Designing a nanobody against the flagellar protein FliS

The starting design is a 122-residue nanobody that lies against the helices of FliS from Actinomycetes, with its CDR3 loop making most of the contacts. Structures and outcomes alike are computed rather than measured, so each effect on binding is a verdict on a modelled interface.

Target sequence: MSADPRARYLHQRVMTATPGQRVVMLYDRLALDLTRADDALADTVSDVYSAGQHVDHAMQIVAELAGSLRHERGGPADNLASIYYYLLGELTAVRGGATARLAGARDIVGTLRDAWSTAVTSTMAPAAAGAWVG

Starting nanobody: QVQLVESGGGSVQPGESLRLSCQASGRSSFFLNMAWYRQAPGKQRELVARINLLGATEYGDSAWGRFTISRDNTRNTVYLQMTSLNVEDTAVYYCNGISLESILTGPSDGYWGRGTQVTVSS

Here is the predicted structure of the unmutated complex.
């Protein structure tokens, strides 16, 4: 049970969101995880444990996005799946200590997030929307 | 409060079929992926089948070719159709689901049902 106003608000957002808005929510949280990981690593006393937890959660979100792709030979889902698998590889490397790769992963996530956010607020759907919503 | 509730378990003879159901009780929740796992006595829990929101499926080795997972998003229910059952399928079958709401708040193992027993014996 949630008496917490923040939890109640989140529930309401989730249950009233369109499919596209739900994808944006996933990207927003993914981007936040990577920002938090970067902040933890940049702290005066680098917090590798906290950064690792944020990266692990980011990887969980990428896996959920990849698992939600519509299977279609040669369609937009193939390109997007390749991006997600690339992201998982980069985040795994960050988890293993290659922290310089975090910046590139953040750039990719930001680009995808912006594309999805734009599609949700416009009258035209991008190719990525067809790959996910289907 | 969301609770996953499995049903449809029971005792059957080898070669027979069963259909398991898992339904979310309580307030509505938006599930991304839902899955069936099983645990036989003395064994580790293993994936049987998984299905995402769009209907894409993944099967564990023990289920391939004999079991079918499906979901009905309007009833917030996932099913496992099991055919050609044999003694080795005897286990407690568990439903698992990861909700959008839970994953947005942090790392999530999702929700687990309490399980339903399937027994195959002659």
């Amino acid at each position: 049970m949630s008496a917490d106003p923040r939890a109640r608000y989140l529930h309401q957002r989730v249950m009233t969101a369109t499919p596209g808005q739900r994808v944006v929510m996933l990207y927003d949280r993914l981007a936040l995880d990577l920002t938090r990981a970067d902040d933890a690593l940049a702290d005066t006393v680098s917090d590798v444990y906290s950064a690792g937890q944020h990266v692990d959660h980011a990887m969980q979100i990428v896996a959920e996005l990849a698992g939600s792709l519509r299977h279609e030979r040669g369609g937009p889902a193939d390109n997007l799946a390749s991006i997600y698998y690339y992201l998982l590889g980069e985040l795994t490397a960050v988890r293993g200590g290659a922290t310089a790769r975090l910046a590139g992963a953040r750039d990719i996530v930001g680009t995808l997030r912006d594309a999805w956010s734009t599609a949700v607020t416009s009258t035209m759907a991008p190719a990525a929307a067809g790959a996910w919503v289907g | 409060q969301v609770q996953l509730v499995e049903s449809g378990g029971g005792s059957v003879q080898p070669g027979e079929s069963l259909r398991l159901s898992c339904q979310a009780s309580g307030r509505s929740s938006f599930f991304l992926n839902m899955a069936w796992y099983r645990q036989a006595p003395g064994k580790q829990r293993e994936l049987v089948a998984r299905i995402n929101l769009l209907g894409a499926t993944e099967y564990g080795d023990s289920a391939w070719g004999r079991f079918t997972i499906s979901r009905d998003n309007t009833r917030n229910t996932v099913y496992l159709q099991m055919t050609s059952l044999n003694v080795e399928d005897t286990a407690v079958y568990y439903c698992n689901g990861i909700s959008l709401e839970s994953i947005l708040t942090g790392p999530s193992d999702g929700y687990w049902g309490r399980g339903t027993q399937v027994t195959v014996s002659s």

Numbering runs sequentially along each chain and follows no antibody scheme. In CDR3, L100 and L104 rest on a largely hydrophobic target patch formed by L10, V14, R22, M25 and L26, while I103 lies against target Q60, I61 and E64. The loop's backbone hydrogen-bonds to target R29, H57 and Q60. Nanobody E101 and R27 both hydrogen-bond to target H11. In CDR1, F30 meets target R22, and L32 and N33 meet target E64. In CDR2, N52 and L54 cover target residues G67 to R70, where a helix gives way to a loop.

Every substitution is in the nanobody. Each variant is built on, and compared with, the current lead, which is the best design so far.

1. What does I103F, in CDR3, do? Prediction: The modelled interface deteriorates. I103 sits against target Q60, I61 and E64, with a backbone hydrogen bond to H57, whereas the phenylalanine variant has no reliable placement. A rigid aromatic ring may be too bulky for this spot on the helix. The starting design remains the lead.

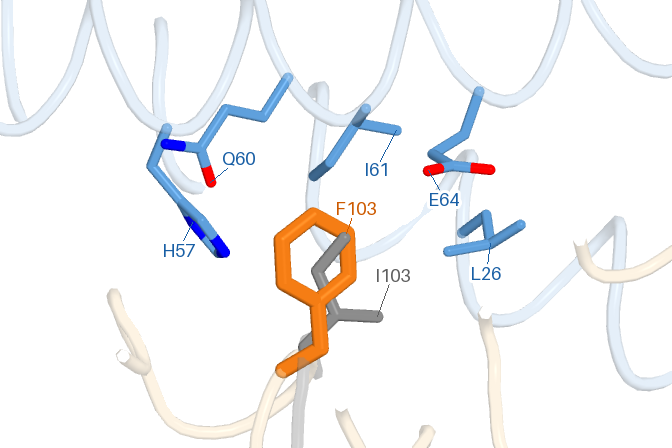
I103F near target L26, H57, Q60, I61 and E64, with the old side chain gray, the new one orange and target residues blue. Here and below, any dashes link polar atoms that lie close in one sampled model; some don't hold up in repeat predictions, and the text doesn't count them.

2. How does L100R/T105Y, in CDR3, fare? Prediction: The modelled interface deteriorates, and the pose becomes uncertain. In the lead, L100 nestles against target V14, R22 and L26, and the backbone of T105 bonds to target R29. Arginine would put a positive charge on a greasy patch beside R22, but the tyrosine could also be responsible. Neither is kept.

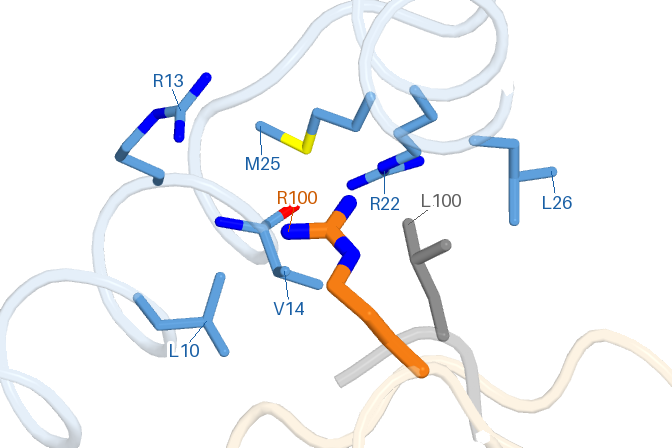
L100R, with the variant laid onto the earlier pose, near target L10, R13, V14, R22, M25 and L26.

3. What follows from S29Y, in CDR1? Prediction: The modelled interface holds about level. S29 only grazes target M15, and the tyrosine finds no consistent partner. Nanobody R27 also loses its contacts with target H11, and N52 its packing against target G67, at little apparent cost. The lead is unchanged.

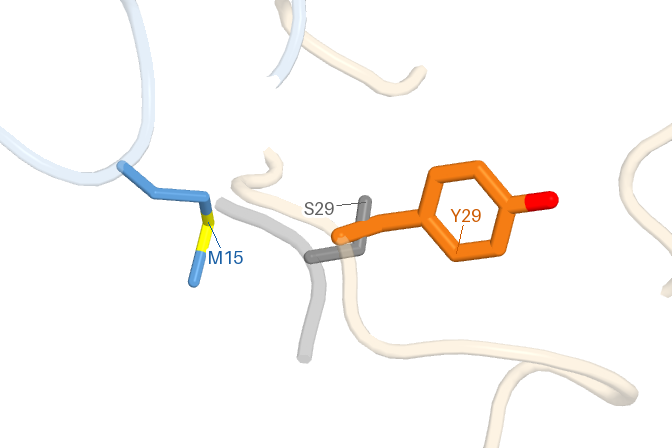
S29Y beside target M15.

4. What is the effect of E101R, in CDR3? Prediction: The modelled interface deteriorates. E101 lies against target L10 and H11 and hydrogen-bonds to the histidine, but with arginine the nanobody cannot be placed with confidence. Reversing the charge and lengthening the side chain probably spoils that pairing. E101 stays.

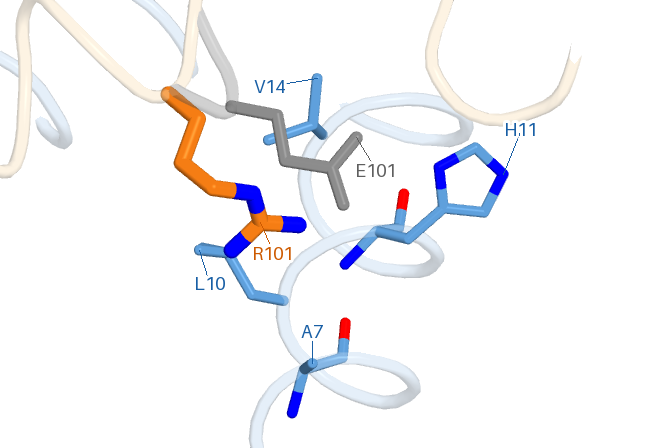
E101R, with the variant laid onto the earlier pose, near target A7, L10, H11 and V14.

5. How does S28K, in CDR1, fare? Prediction: There is little change in the modelled interface. S28 brushes target H11 and M15, while the longer lysine settles against M15. The added contact brings no clear benefit, suggesting that this edge of the site matters little. It is not carried forward.

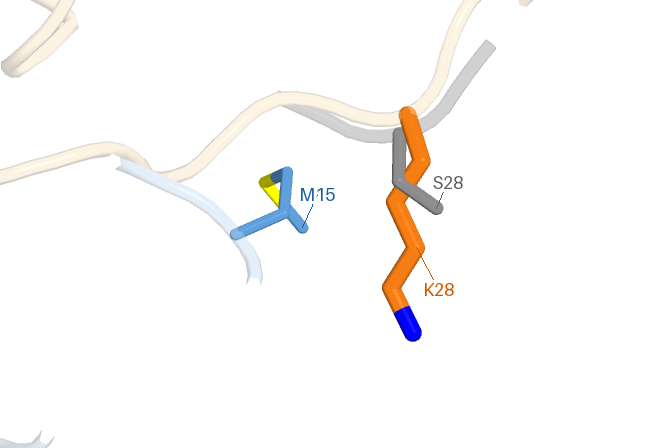
S28K beside target M15.

6. What does L54Y, in CDR2, do? Prediction: The modelled interface improves. Leucine lies along target S68, L69 and R70. Tyrosine keeps R70 and reaches the target's C-terminal W132, V133 and G134, hydrogen-bonding to the backbone of W132 and G134. A broad ring with a polar tip seems to suit this exposed backbone, although nanobody L32 eases off target E64. This variant becomes the current lead.

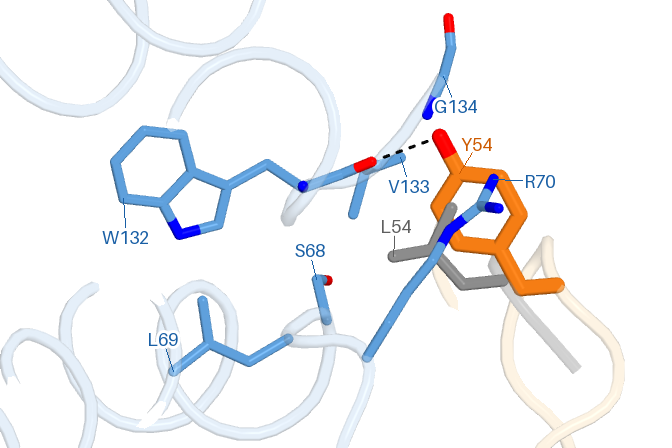
L54Y among target S68, L69, R70, W132, V133 and G134.

7. What follows from L32Q, in CDR1? Prediction: The modelled interface deteriorates. L32 makes only faint contact with target E64 in the current lead, and glutamine merely skims target R22, L26 and E64. Nanobody R27 picks up target M15, but Y54 loses its hold on target R70 and G134. The cost may therefore come indirectly, through CDR2. L32 is retained.

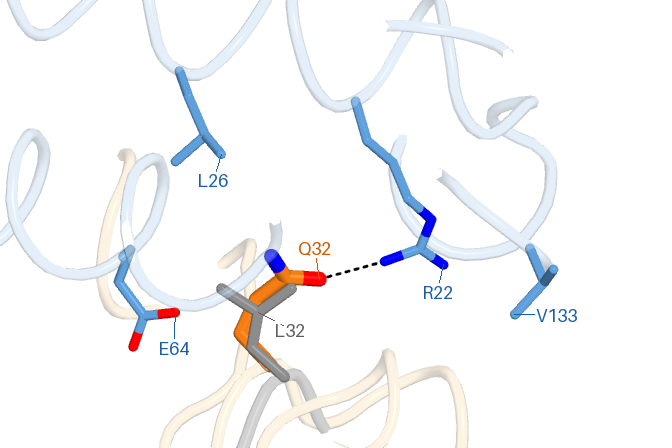
L32Q near target R22, L26, E64 and V133.

8. What is the effect of Y54L/L100F, in CDR2 and CDR3? Prediction: The modelled interface deteriorates sharply, leaving no dependable pose. The pair removes the tyrosine that reaches the target's C-terminus and puts a ring where L100 meets target V14, R22 and L26. Since the starting design docks with L54, the lost pose points to phenylalanine fitting poorly at 100. The lead stands.

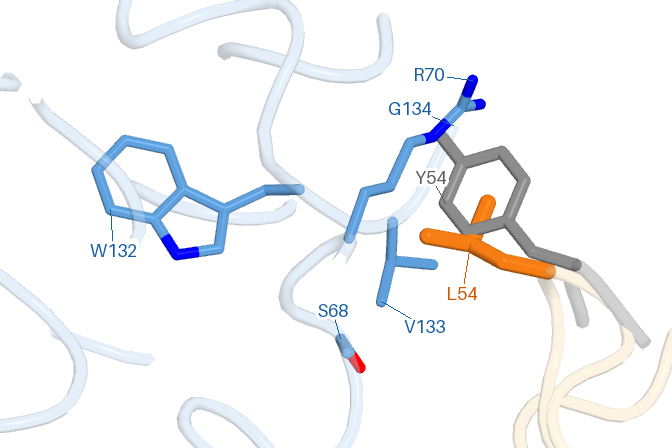
Y54L, with the variant laid onto the earlier pose, near target S68, R70, W132, V133 and G134.

9. How does Y54R, in CDR2, fare? Prediction: The modelled interface deteriorates. Arginine trades the tyrosine's contacts with target R70 and W132 to G134 for a hydrogen bond to the backbone of target G67. Nanobody L32 returns to target E64, which does not make up the loss. A flexible, positive side chain is plausibly a poorer neighbor for R70 than a ring. Y54 stays.

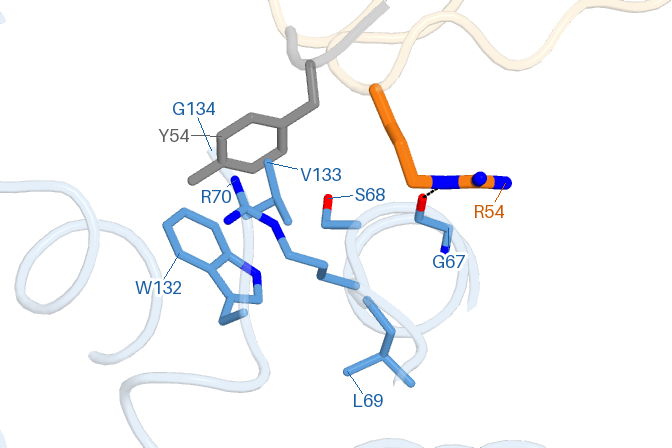
Y54R among target G67, S68, L69, R70, W132, V133 and G134.

10. What does L53P/E101R, in CDR2 and CDR3, do? Prediction: A steep deterioration of the modelled interface follows, and the placement is unreliable. L53 has no regular target partner, while E101 touches target L10, H11 and V14 and bonds to H11. E101R is already unfavorable alone. Proline might add to the harm by distorting CDR2, but its share is unknown. Both are dropped.

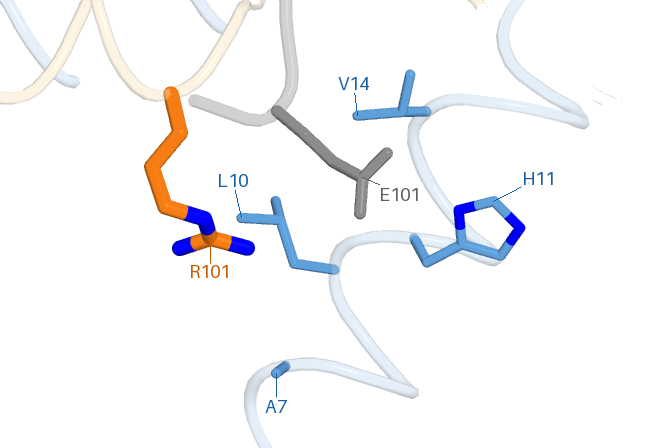
E101R, with the variant laid onto the earlier pose, near target A7, L10, H11 and V14.

11. What follows from N52Q, in CDR2? Prediction: The modelled interface improves. Asparagine hydrogen-bonds to the backbone of target G67, whereas glutamine, one carbon longer, rests against that glycine without the bond. Nanobody L32 also regains its packing on target E64. The loops may sit more comfortably, though the contacts do not fully explain the gain. Q52 joins Y54 in the current lead.

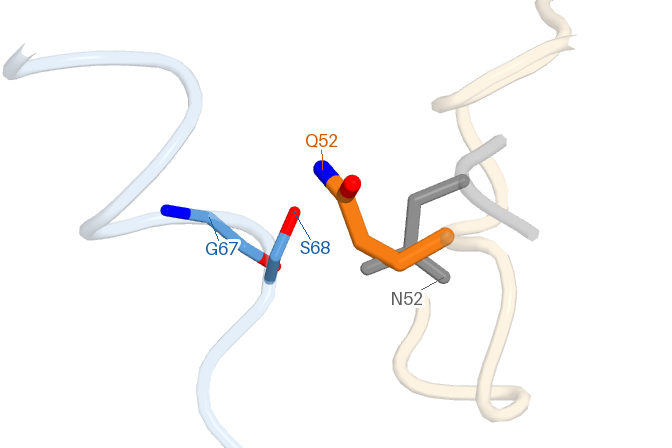
N52Q beside target G67 and S68.

12. What is the effect of L100A, in CDR3? Prediction: The modelled interface deteriorates severely, and no trustworthy pose remains. Alanine is probably too small to cover target V14, R22 and L26 as leucine does. Together with the variants carrying arginine or phenylalanine here, this suggests a need for a medium-sized aliphatic side chain. L100 is kept.

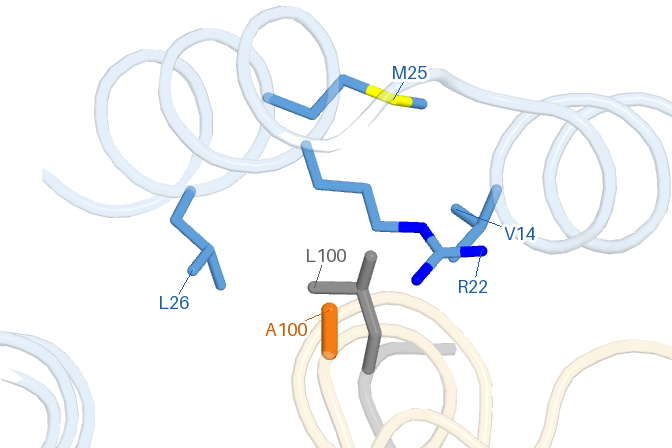
L100A near target V14, R22, M25 and L26.

13. How does L32P/I98T, in CDR1 and CDR3, fare? Prediction: The modelled interface deteriorates greatly, with the docking left in doubt. In the lead, L32 leans on target E64 and I98 only just reaches it. Proline could bend CDR1 and threonine could weaken hydrophobic support for CDR3, but their effects cannot be separated. Neither is adopted.

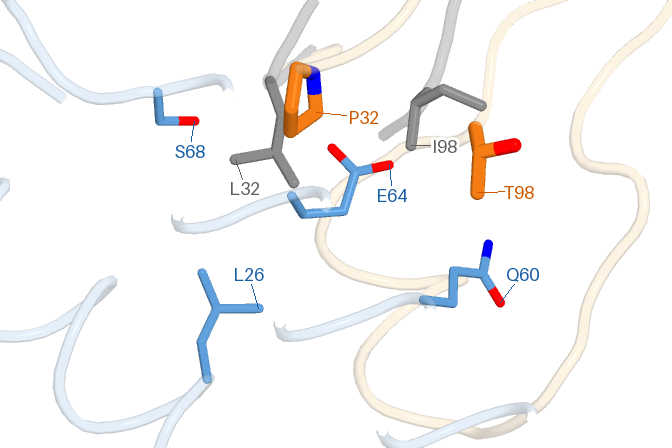
L32P/I98T near target L26, Q60, E64 and S68.

14. What does I103V/L104I, in CDR3, do? Prediction: The modelled interface improves. V103 keeps target Q60 and I61 and the backbone bond to H57, but gives up E64. I104 keeps target L10, M25 and L26 and the backbone bond to R29, and now packs against R29 too. These small aliphatic adjustments may seat the loop more snugly, although neither can be credited alone. Both enter the current lead.

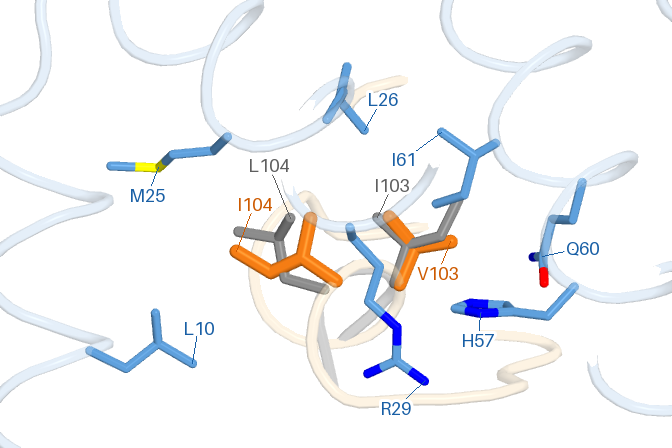
I103V/L104I among target L10, M25, L26, R29, H57, Q60 and I61.

15. What follows from I98P, in CDR3? Prediction: The modelled interface deteriorates markedly, and the nanobody has no convincing placement. The glancing contact between I98 and target E64 cannot account for so large a loss. Proline restricts the backbone and removes its amide hydrogen, so it may misshape the base of CDR3. I98 stays.

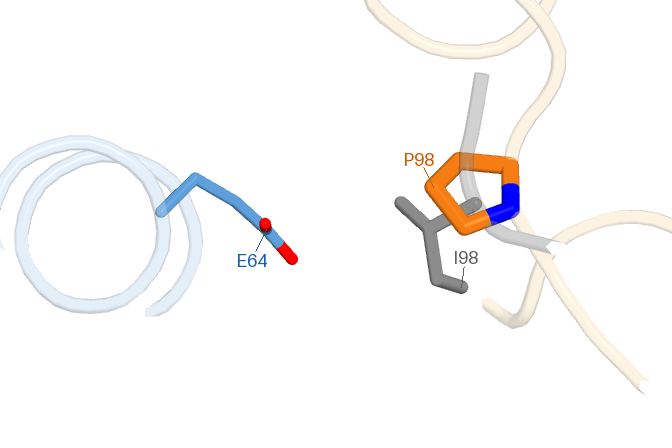
I98P, with the variant laid onto the earlier pose, beside target E64.

16. What is the effect of R27P/I104R, in CDR1 and CDR3? Prediction: A large deterioration of the modelled interface results, with no secure pose. R27 bonds to target H11 in the lead, and I104 fills the space by target L10, M25, L26 and R29. A positive charge there, next to R29, is a plausible cause, but proline in CDR1 may contribute. The lead is unchanged.

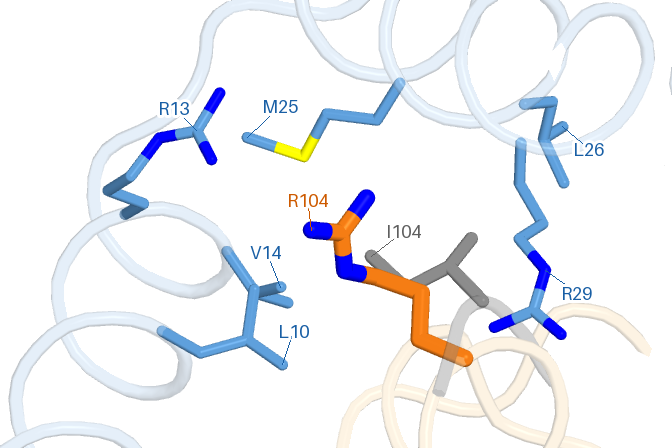
I104R, with the variant laid onto the earlier pose, near target L10, R13, V14, M25, L26 and R29.

17. How does Y54L/E101R, in CDR2 and CDR3, fare? Prediction: The modelled interface deteriorates sharply, and the nanobody moves to a different site. In the lead, Y54 holds target R70 and G134, and E101 holds L10 and H11. Now L54 meets target S82 and Y86, and R101 meets T111 and A115. Losing two separate footholds probably leaves too little to favor the original site. The pair is discarded.

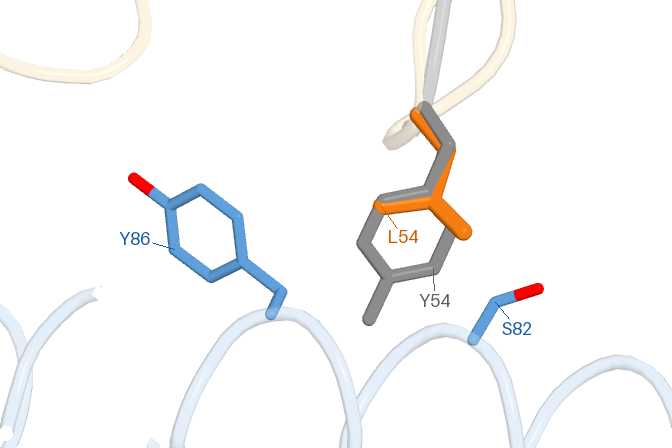
Y54L near target S82 and Y86, with the old nanobody laid onto the new pose.

The best design overall is variant 14, which carries N52Q/L54Y/I103V/L104I. Its interface is predicted with confidence and is far better than that of the starting design.

Final nanobody: QVQLVESGGGSVQPGESLRLSCQASGRSSFFLNMAWYRQAPGKQRELVARIQLYGATEYGDSAWGRFTISRDNTRNTVYLQMTSLNVEDTAVYYCNGISLESVITGPSDGYWGRGTQVTVSS

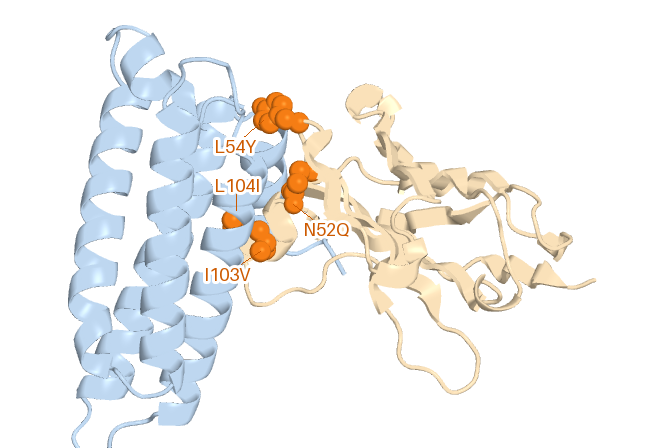
The whole final complex, with the target pale blue, the nanobody pale orange and the side chains that differ from the start as orange spheres.

On this target, the predictions favor a CDR3 that presents compact aliphatic side chains to the helices. That means leucine at 100 for target V14, R22 and L26, and valine at 103 paired with isoleucine at 104 for target Q60 and I61 and the L10, M25, L26 and R29 patch. The loop's backbone hydrogen-bonds to target R29, H57 and Q60, and glutamate at 101 pairs with target H11. In CDR2, they favor tyrosine at 54, reaching target R70 and the C-terminal backbone, and glutamine at 52 against target G67. In CDR1, L32 and N33 stay beside target E64, while the substitutions tried at 28 and 29 make little difference.

The predictions disfavor phenylalanine at 100 or 103, alanine at 100, arginine at 54 or 101, glutamine at 32 and proline at 98. Arginine at 100 or 104 and proline at 27, 32 or 53 also look risky, though each appears only alongside another substitution.